The target is a segment of the RNA 3'-terminal-phosphate cyclase of Pseudomonas, an enzyme that uses ATP to cyclize the terminal phosphate of RNA. The site is a largely hydrophobic surface formed by helices and their neighboring strands and loops, and the starting design, a 76-residue minibinder, met it mainly through its first and fourth helices. All structures and binding effects described here were computed, and none has been tested experimentally.

Target sequence: MGQDLILIDGTEGGGQVLRTALSLSMITGQAFRMTGIRGKRSRPGLLRQHLTAVRAAAEICGAKVLGAELNSTAIGFRPGAVKAGEYSFAIGTAGSTILVRRFRPIA

Starting binder: QKELLEILEKAKNSKNALGIYFMLKVPGATTKKEIRKAFKELEKDKKKLFPNISKEEIEKDIEKIKIVLNFMLAIQ

Backbone model:
Amino acid sequence: MGQDLILIDGTEGGGQVLRTALSLSMITGQAFRMTGIRGKRSRPGLLRQHLTAVRAAAEICGAKVLGAELNSTAIGFRPGAVKAGEYSFAIGTAGSTILVRRFRPIA
Amino acid sequence: QKELLEILEKAKNSKNALGIYFMLKVPGATTKKEIRKAFKELEKDKKKLFPNISKEEIEKDIEKIKIVLNFMLAIQ
């Protein structure tokens, strides 16, 4: 019923603000809603690369996500537990693919 | 970014102290090199930085941080 959300205004930032908010959310378990995503850019809202980042984060931690669509200027993100695994997703508009792998303690 | 600090402030009562510290280093770090450096420093000195956190809590946080780190590096 009641949800403990942090509201983030994404107007002044670029994709870095979104990517950082996703990462912090996954680490802390804190849900957030972001509005005005990339609001000052010539093409506001979620581009493909941003949408892919949101969906990848959601898959890794079983998040509930609202508003994750191309060009959306607002999303909600409620993380679950971060899970190790092998994940595959395309990054960027050029179709880059990067695999997020099982945890390794030594690089 | 003040809004990102709000996430951290809201999470102050969380048991994710190590992850919070790591993410405080990351918002100013925008390159893969800077992100990797922050993690190496954390992993090298984790007991010195967080002497009051149990060994089990440190290991759980480290595992989660590594998964999220791989995510962050993948989406750069």
């Amino acid at each position: 019923m009641g949800q403990d959300l942090i509201l983030i205004d994404g107007t002044e930032g670029g994709g870095q603000v979104l990517r950082t908010a996703l990462s912090l959310s996954m680490i802390t378990g804190q849900a957030f809603r972001m509005t005005g995503i990339r609001g000052k850019r010539s093409r506001p809202g979620l581009l493909r690369q941003h949408l892919t980042a949101v969906r990848a984060a959601a898959e890794i931690c079983g998040a509930k996500v609202l508003g994750a669509e191309l060009n959306s200027t607002a999303i909600g993100f409620r993380p679950g537990a971060v899970k190790a695994g092998e994940y595959s997703f395309a990054i960027g508009t050029a179709g880059s693919t990067i695999l997020v792998r099982r945890f390794r303690p030594i690089a | 970014q003040k809004e990102l600090l709000e996430i951290l402030e809201k999470a102050k009562n969380s048991k994710n102290a190590l992850g919070i510290y790591f993410m405080l280093k990351v918002p100013g770090a925008t390159t893969k090199k800077e992100i990797r450096k922050a993690f190496k420093e954390l992993e090298k000195d984790k007991k010195k930085l967080f002497p009051n956190i149990s060994k089990e809590e440190i290991e759980k946080d480290i595992e989660k941080i590594k998964i999220v780190l791989n995510f962050m590096l993948a989406i750069q």

The first design carried Glu43→Met, which probably left the binder holding the target far less tightly. Glu43, on the third helix, had no steady target contact, and the variant could not be docked reliably. The contacts do not explain the loss.

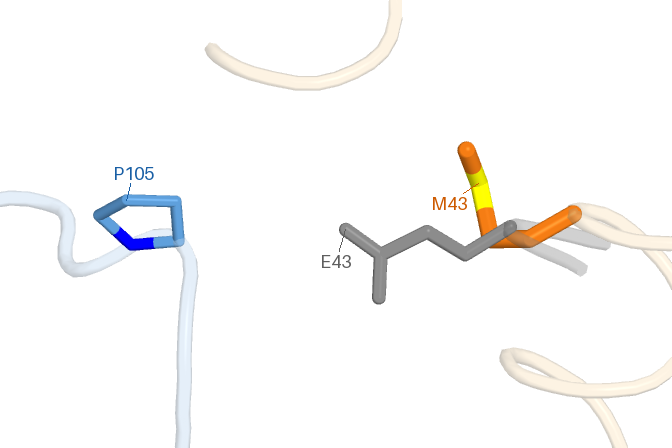
Glu43→Met laid onto the earlier pose near target Pro105, with the old side chain gray, the new one orange and target residues blue. Dashes in these pictures mark polar contacts in a single prediction; the text follows the consensus of the predictions, so the two can differ.

With Ala11→Gly/Phe71→Leu, binding was expected to weaken. Ala11, on the first helix, had touched target Thr28, whereas glycine made no steady contact. Phe71, on the fourth, had nestled among target Leu22, Met26, Ala53, Ala56, Ala57 and Ile60; leucine reached only Met26, Ala57 and Ile60. Both mutations removed nonpolar packing, so either could have been responsible.

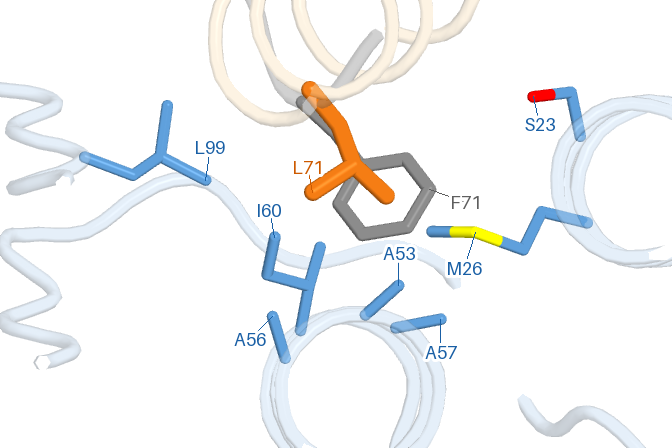
Phe71→Leu amid target residues including Met26, Ala53, Ala56, Ala57 and Ile60.

Lys10→Arg/Ile67→Gln worsened predicted binding sharply. On the first helix, Lys10 had formed a salt bridge with target Asp4 and leaned on Ile6; on the fourth, Ile67 had rested against target Val82 and Ala84. No dependable pose emerged. Arginine keeps the charge, so I would suspect the polar glutamine on a greasy patch, though the two were not separated.

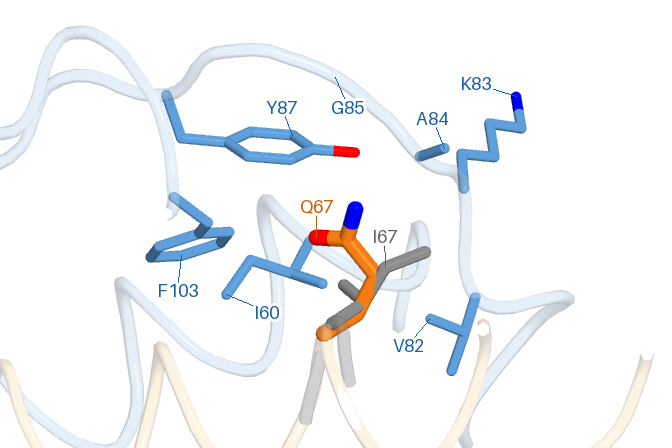
Ile67→Gln near target Ile60, Val82, Ala84 and Phe103.

The affinity of Ile65→Leu/Ile67→Phe was estimated to be far below that of the best design so far, still the starting one. Binder Ile65 had no steady target contact, and the variant again lacked a trustworthy pose. Phenylalanine is hydrophobic, so if position 67 caused both losses, it may need isoleucine's compact shape as well as its greasiness.

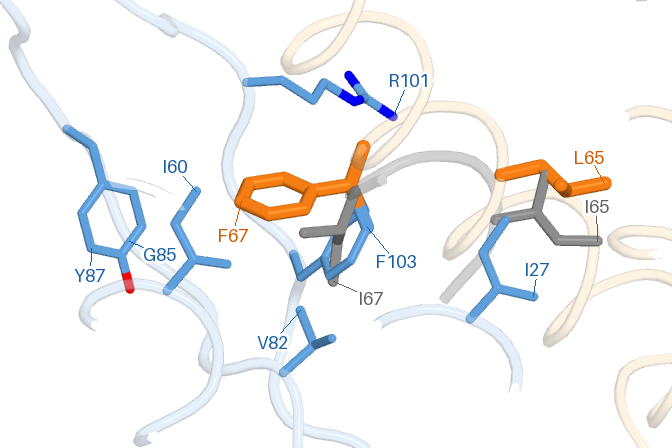
Ile65→Leu/Ile67→Phe near target Ile27, Ile60, Val82 and Phe103.

The Lys10→Glu/Met72→Gln variant lost affinity in the model. Reversing the charge at position 10 removed both the salt bridge to target Asp4 and the packing on Ile6, plausibly because two carboxylates repel. Gln72, on the fourth helix, still touched target Ser23, as methionine had, but binder Met23 came away from target Leu24. Either mutation may have contributed.

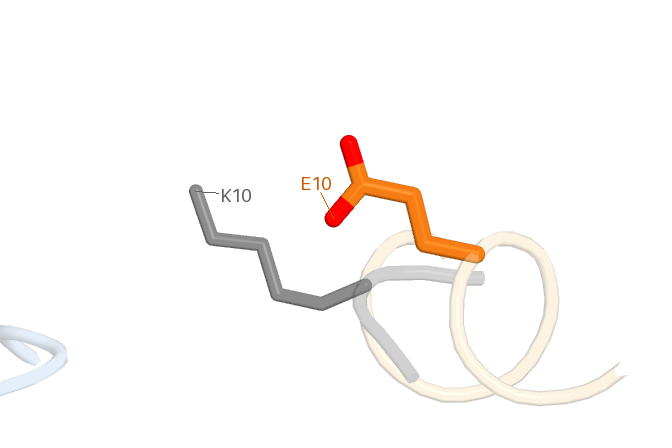
Lys10→Glu, with the old binder laid onto the new pose and no target residue close enough to draw.

For Asn16→Ser/Asn70→Lys, the computed verdict was strongly detrimental. Asn16, in the loop after the first helix, had hydrogen-bonded to the backbone of target Thr28, while Asn70, on the fourth helix, only grazed target Val100 and Arg101. Serine may be too short for that bond, and lysine may be unwelcome near an arginine, but without a credible pose these remain guesses.

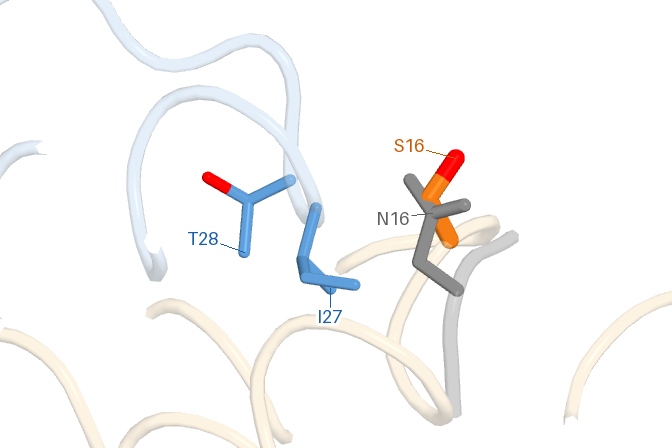
Asn16→Ser laid onto the earlier pose beside target Ile27 and Thr28.

Gly19→Pro probably loosened the binder's hold. Glycine, in the second helix, had only brushed target Ile27, and proline packed against it. The added contact evidently did not pay, perhaps because proline constrains the backbone and lacks the amide hydrogen used in helical bonding.

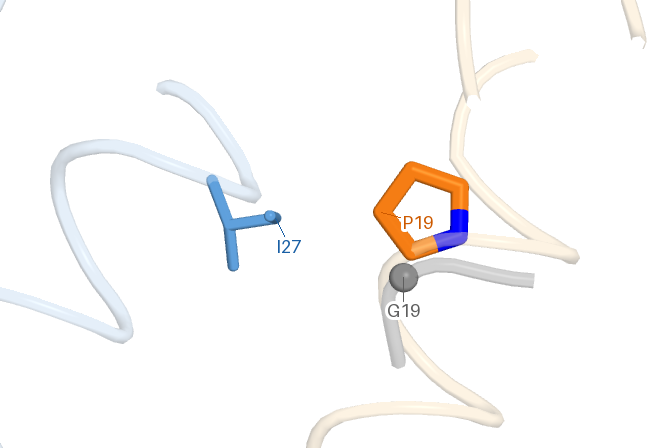
Gly19→Pro beside target Ile27.

When Ala11→Phe/Ala74→Leu was applied, predicted binding strengthened, and this became the best design so far. Where Ala11 had touched only target Thr28, Phe11 also reached Ile6, Ile8, Leu24, Ser25, Gln30 and Phe32, with a backbone hydrogen bond to Gln30. On the fourth helix, Leu74 lost alanine's contact with target Ile98 and found no steady replacement.

The pose also shifted. Binder Glu3 left target Ile8 for the like-charged Glu12, binder Leu4 traded target Ala21 for Gln16, and binder Ile7 let go of target Ile6. An aromatic ring filling a mostly hydrophobic hollow is the likeliest source of the gain, although neither mutation was tried alone.

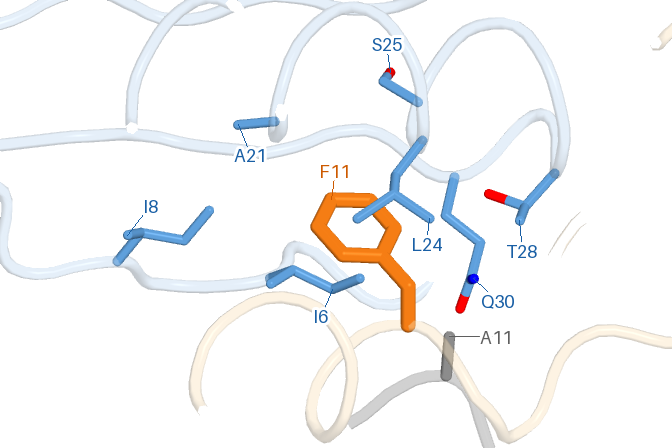
Ala11→Phe near target Ile6, Ile8, Leu24, Thr28 and Gln30, with the old binder laid onto the new pose.

On that new background, Glu63→Arg left predicted binding about the same and was not kept. Glu63, on the fourth helix, had no steady target contact, and arginine merely skimmed target Ile106. Binder Ile20 gained target Thr28, while Phe11 lost Ile8, Thr28 and Phe32. Charge seemed to matter little at this peripheral position.

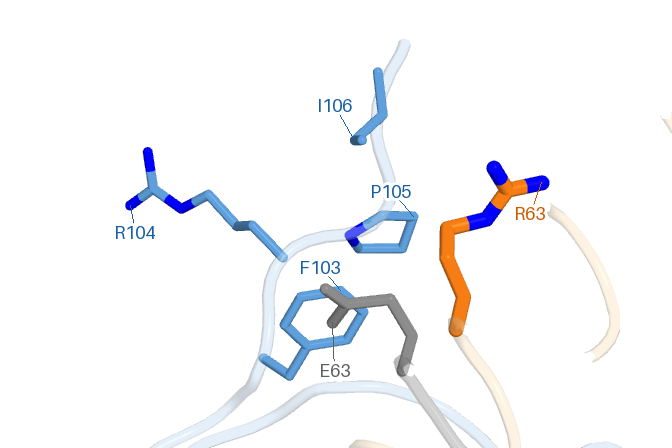
Glu63→Arg near target Phe103, Arg104, Pro105 and Ile106.

The affinity of Pro27→Lys was estimated to exceed that of the best design so far, and the mutation was carried forward. Pro27, in the second helix, had just grazed target Gln16, and lysine made no steady contact in this model. The contacts do not account for the gain; replacing proline may have eased the helical backbone.

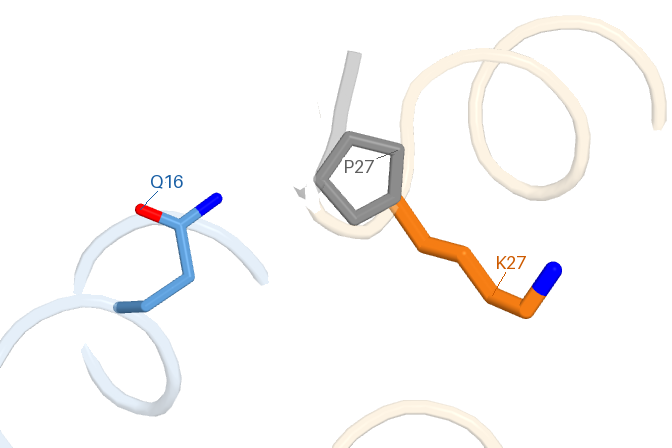
Pro27→Lys near target Gln16.

The Gln76→Leu variant roughly kept its predicted affinity and was set aside. The binder's C-terminal glutamine had no steady contact, and leucine only glanced off target Arg19, probably burying too little surface to matter.

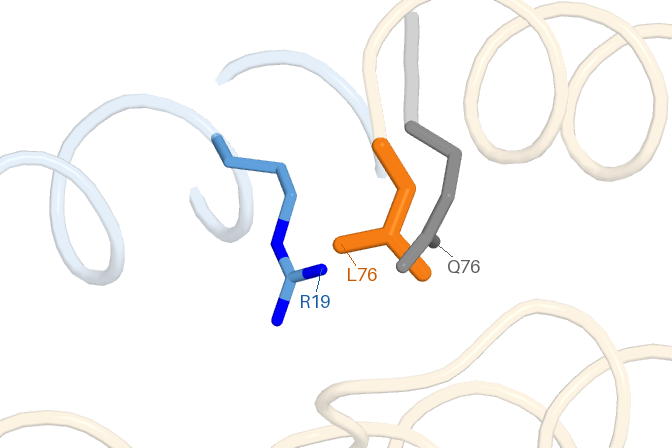
Gln76→Leu beside target Arg19.

Lys64→Tyr was computed to be highly detrimental. Lys64, on the fourth helix, had packed against target Ile27, whereas tyrosine made only marginal contact with Ile27 and Val82, and the pose shifted. A flexible lysine can lay its methylenes along a nonpolar surface, and the stiff, broad ring apparently could not take their place.

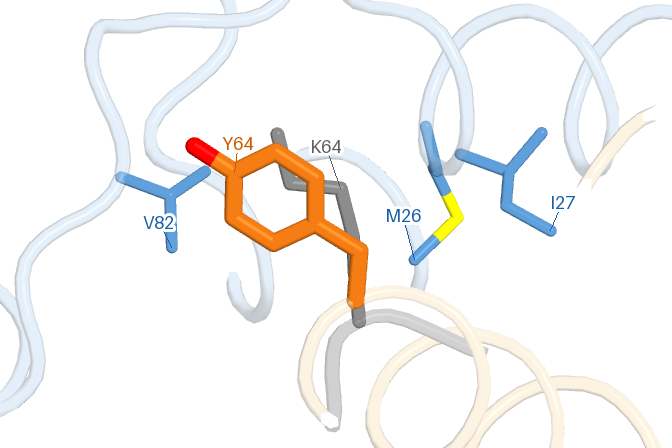
Lys64→Tyr near target Met26, Ile27 and Val82.

Val68→Pro probably left the binder far more weakly bound. Val68 had sat against target Ser23, Met26 and Ile27, and proline retained only the last two. Binder Met72 picked up Ser23, but binder Ile75 lost target Ala53. A proline within the fourth helix could well distort it, disturbing contacts two turns away.

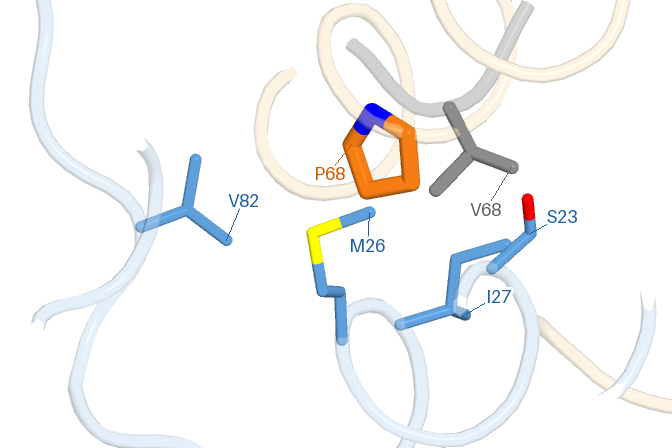
Val68→Pro among target Ser23, Met26, Ile27 and Val82.

With Ile20→Thr, binding was expected to weaken. Ile20, on the second helix, had packed against target Thr28, but the new side chain scarcely reached that residue or Ile27. Threonine keeps the β-branch while being shorter and more polar, which suggests that nonpolar reach mattered here.

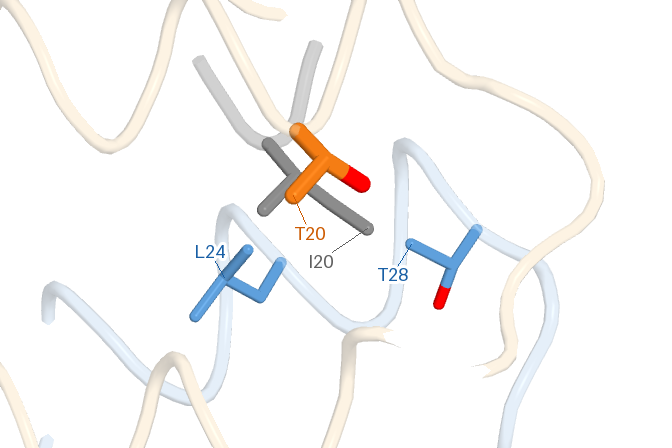
Ile20→Thr near target Leu24 and Thr28.

Ile7→Val improved predicted binding and gave a new best design so far. Ile7, on the first helix, had touched target Ile8, Val17 and Ala21; valine kept Ile8 and Ala21 and gave up Val17. A lost contact does not itself explain a gain, but one fewer carbon may have let the helix settle more comfortably.

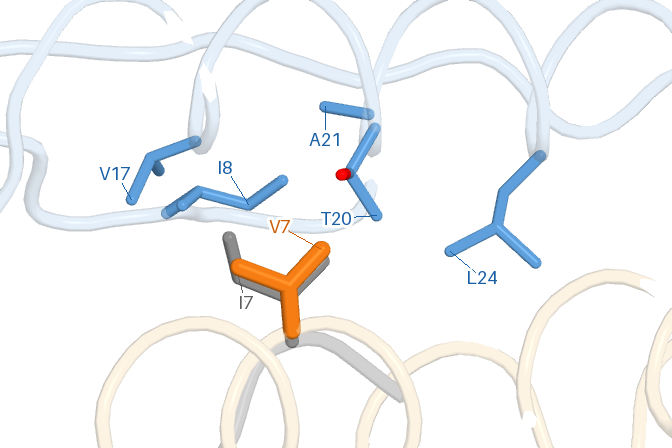
Ile7→Val among target Ile8, Val17, Thr20, Ala21 and Leu24.

The affinity of Leu4→Tyr/Leu8→Ala was estimated to be far lower than that of the best design so far. On the first helix, Leu4 had covered target Gln16, Val17 and Thr20, and Leu8 had packed on target Leu24. Tyrosine only brushed Thr20, and alanine hardly reached Leu24. Binder Glu3 moved from target Glu12 to Val17, Val7 gained target Thr20, Phe11 gained target Ala21, and Met23 lost target Thr20. These rearrangements apparently could not make up for the two leucines, whose separate contributions remain unknown.

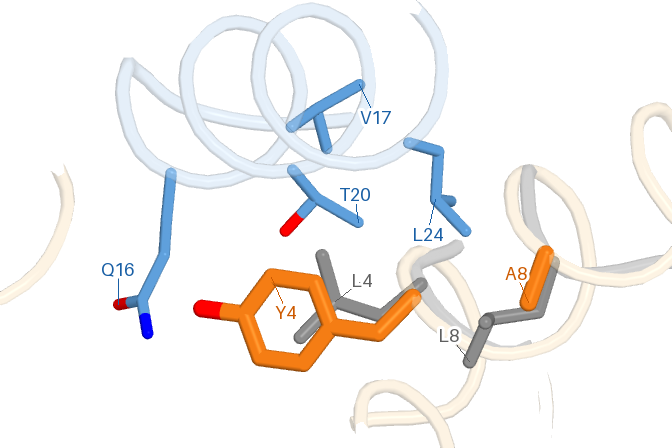
Leu4→Tyr/Leu8→Ala facing target Gln16, Val17, Thr20 and Leu24.

The best design overall therefore carried Ile7→Val/Ala11→Phe/Pro27→Lys/Ala74→Leu, and was predicted to bind far better than the starting design, with a confidently modeled interface. In this final model, Leu74 packed on target Phe89 and Ile91, and the backbone of Lys27 hydrogen-bonded to target Gln16, contacts not seen when those mutations were introduced.

Final binder: QKELLEVLEKFKNSKNALGIYFMLKVKGATTKKEIRKAFKELEKDKKKLFPNISKEEIEKDIEKIKIVLNFMLLIQ

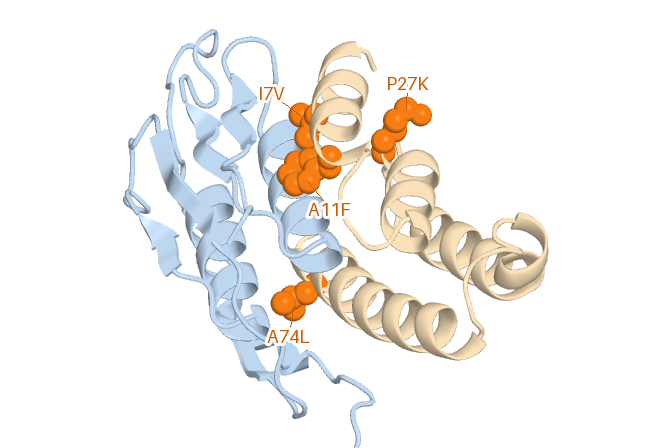
The final complex, with the target pale blue, the binder pale orange and side chains that differ from the start as orange spheres.

For this target, the predictions favor two aromatic anchors surrounded by aliphatic side chains. Binder Phe11 sits among target Ile6, Ile8, Leu24 and Phe32, and binder Phe71 among target Leu22, Met26, Ala53, Ala56, Ala57 and Ile60. Around them, the models favor leucines at binder positions 4 and 8, valine at 7 and 68, and isoleucine at 20 and 67, with Met23, Leu74 and Ile75 extending the packing. At the margins they favor keeping the binder's flexible Lys10 and Lys64, along with Asn16; in the final model, Lys10 and Asn16 hydrogen-bonded to the backbone of target Leu7 and Ile27, respectively. The preferences at 4, 8, 10, 16, 67 and 71 rest on paired mutations and are less certain.

The predictions argue against proline at binder positions 19, 27 and 68, a smaller polar residue at 20, and a bulky ring at 64 or, more tentatively, at 4 and 67. Positions 63 and 76 offered little with the residues tried, while the result at 43 cautions against assuming that a residue outside the interface can be changed freely.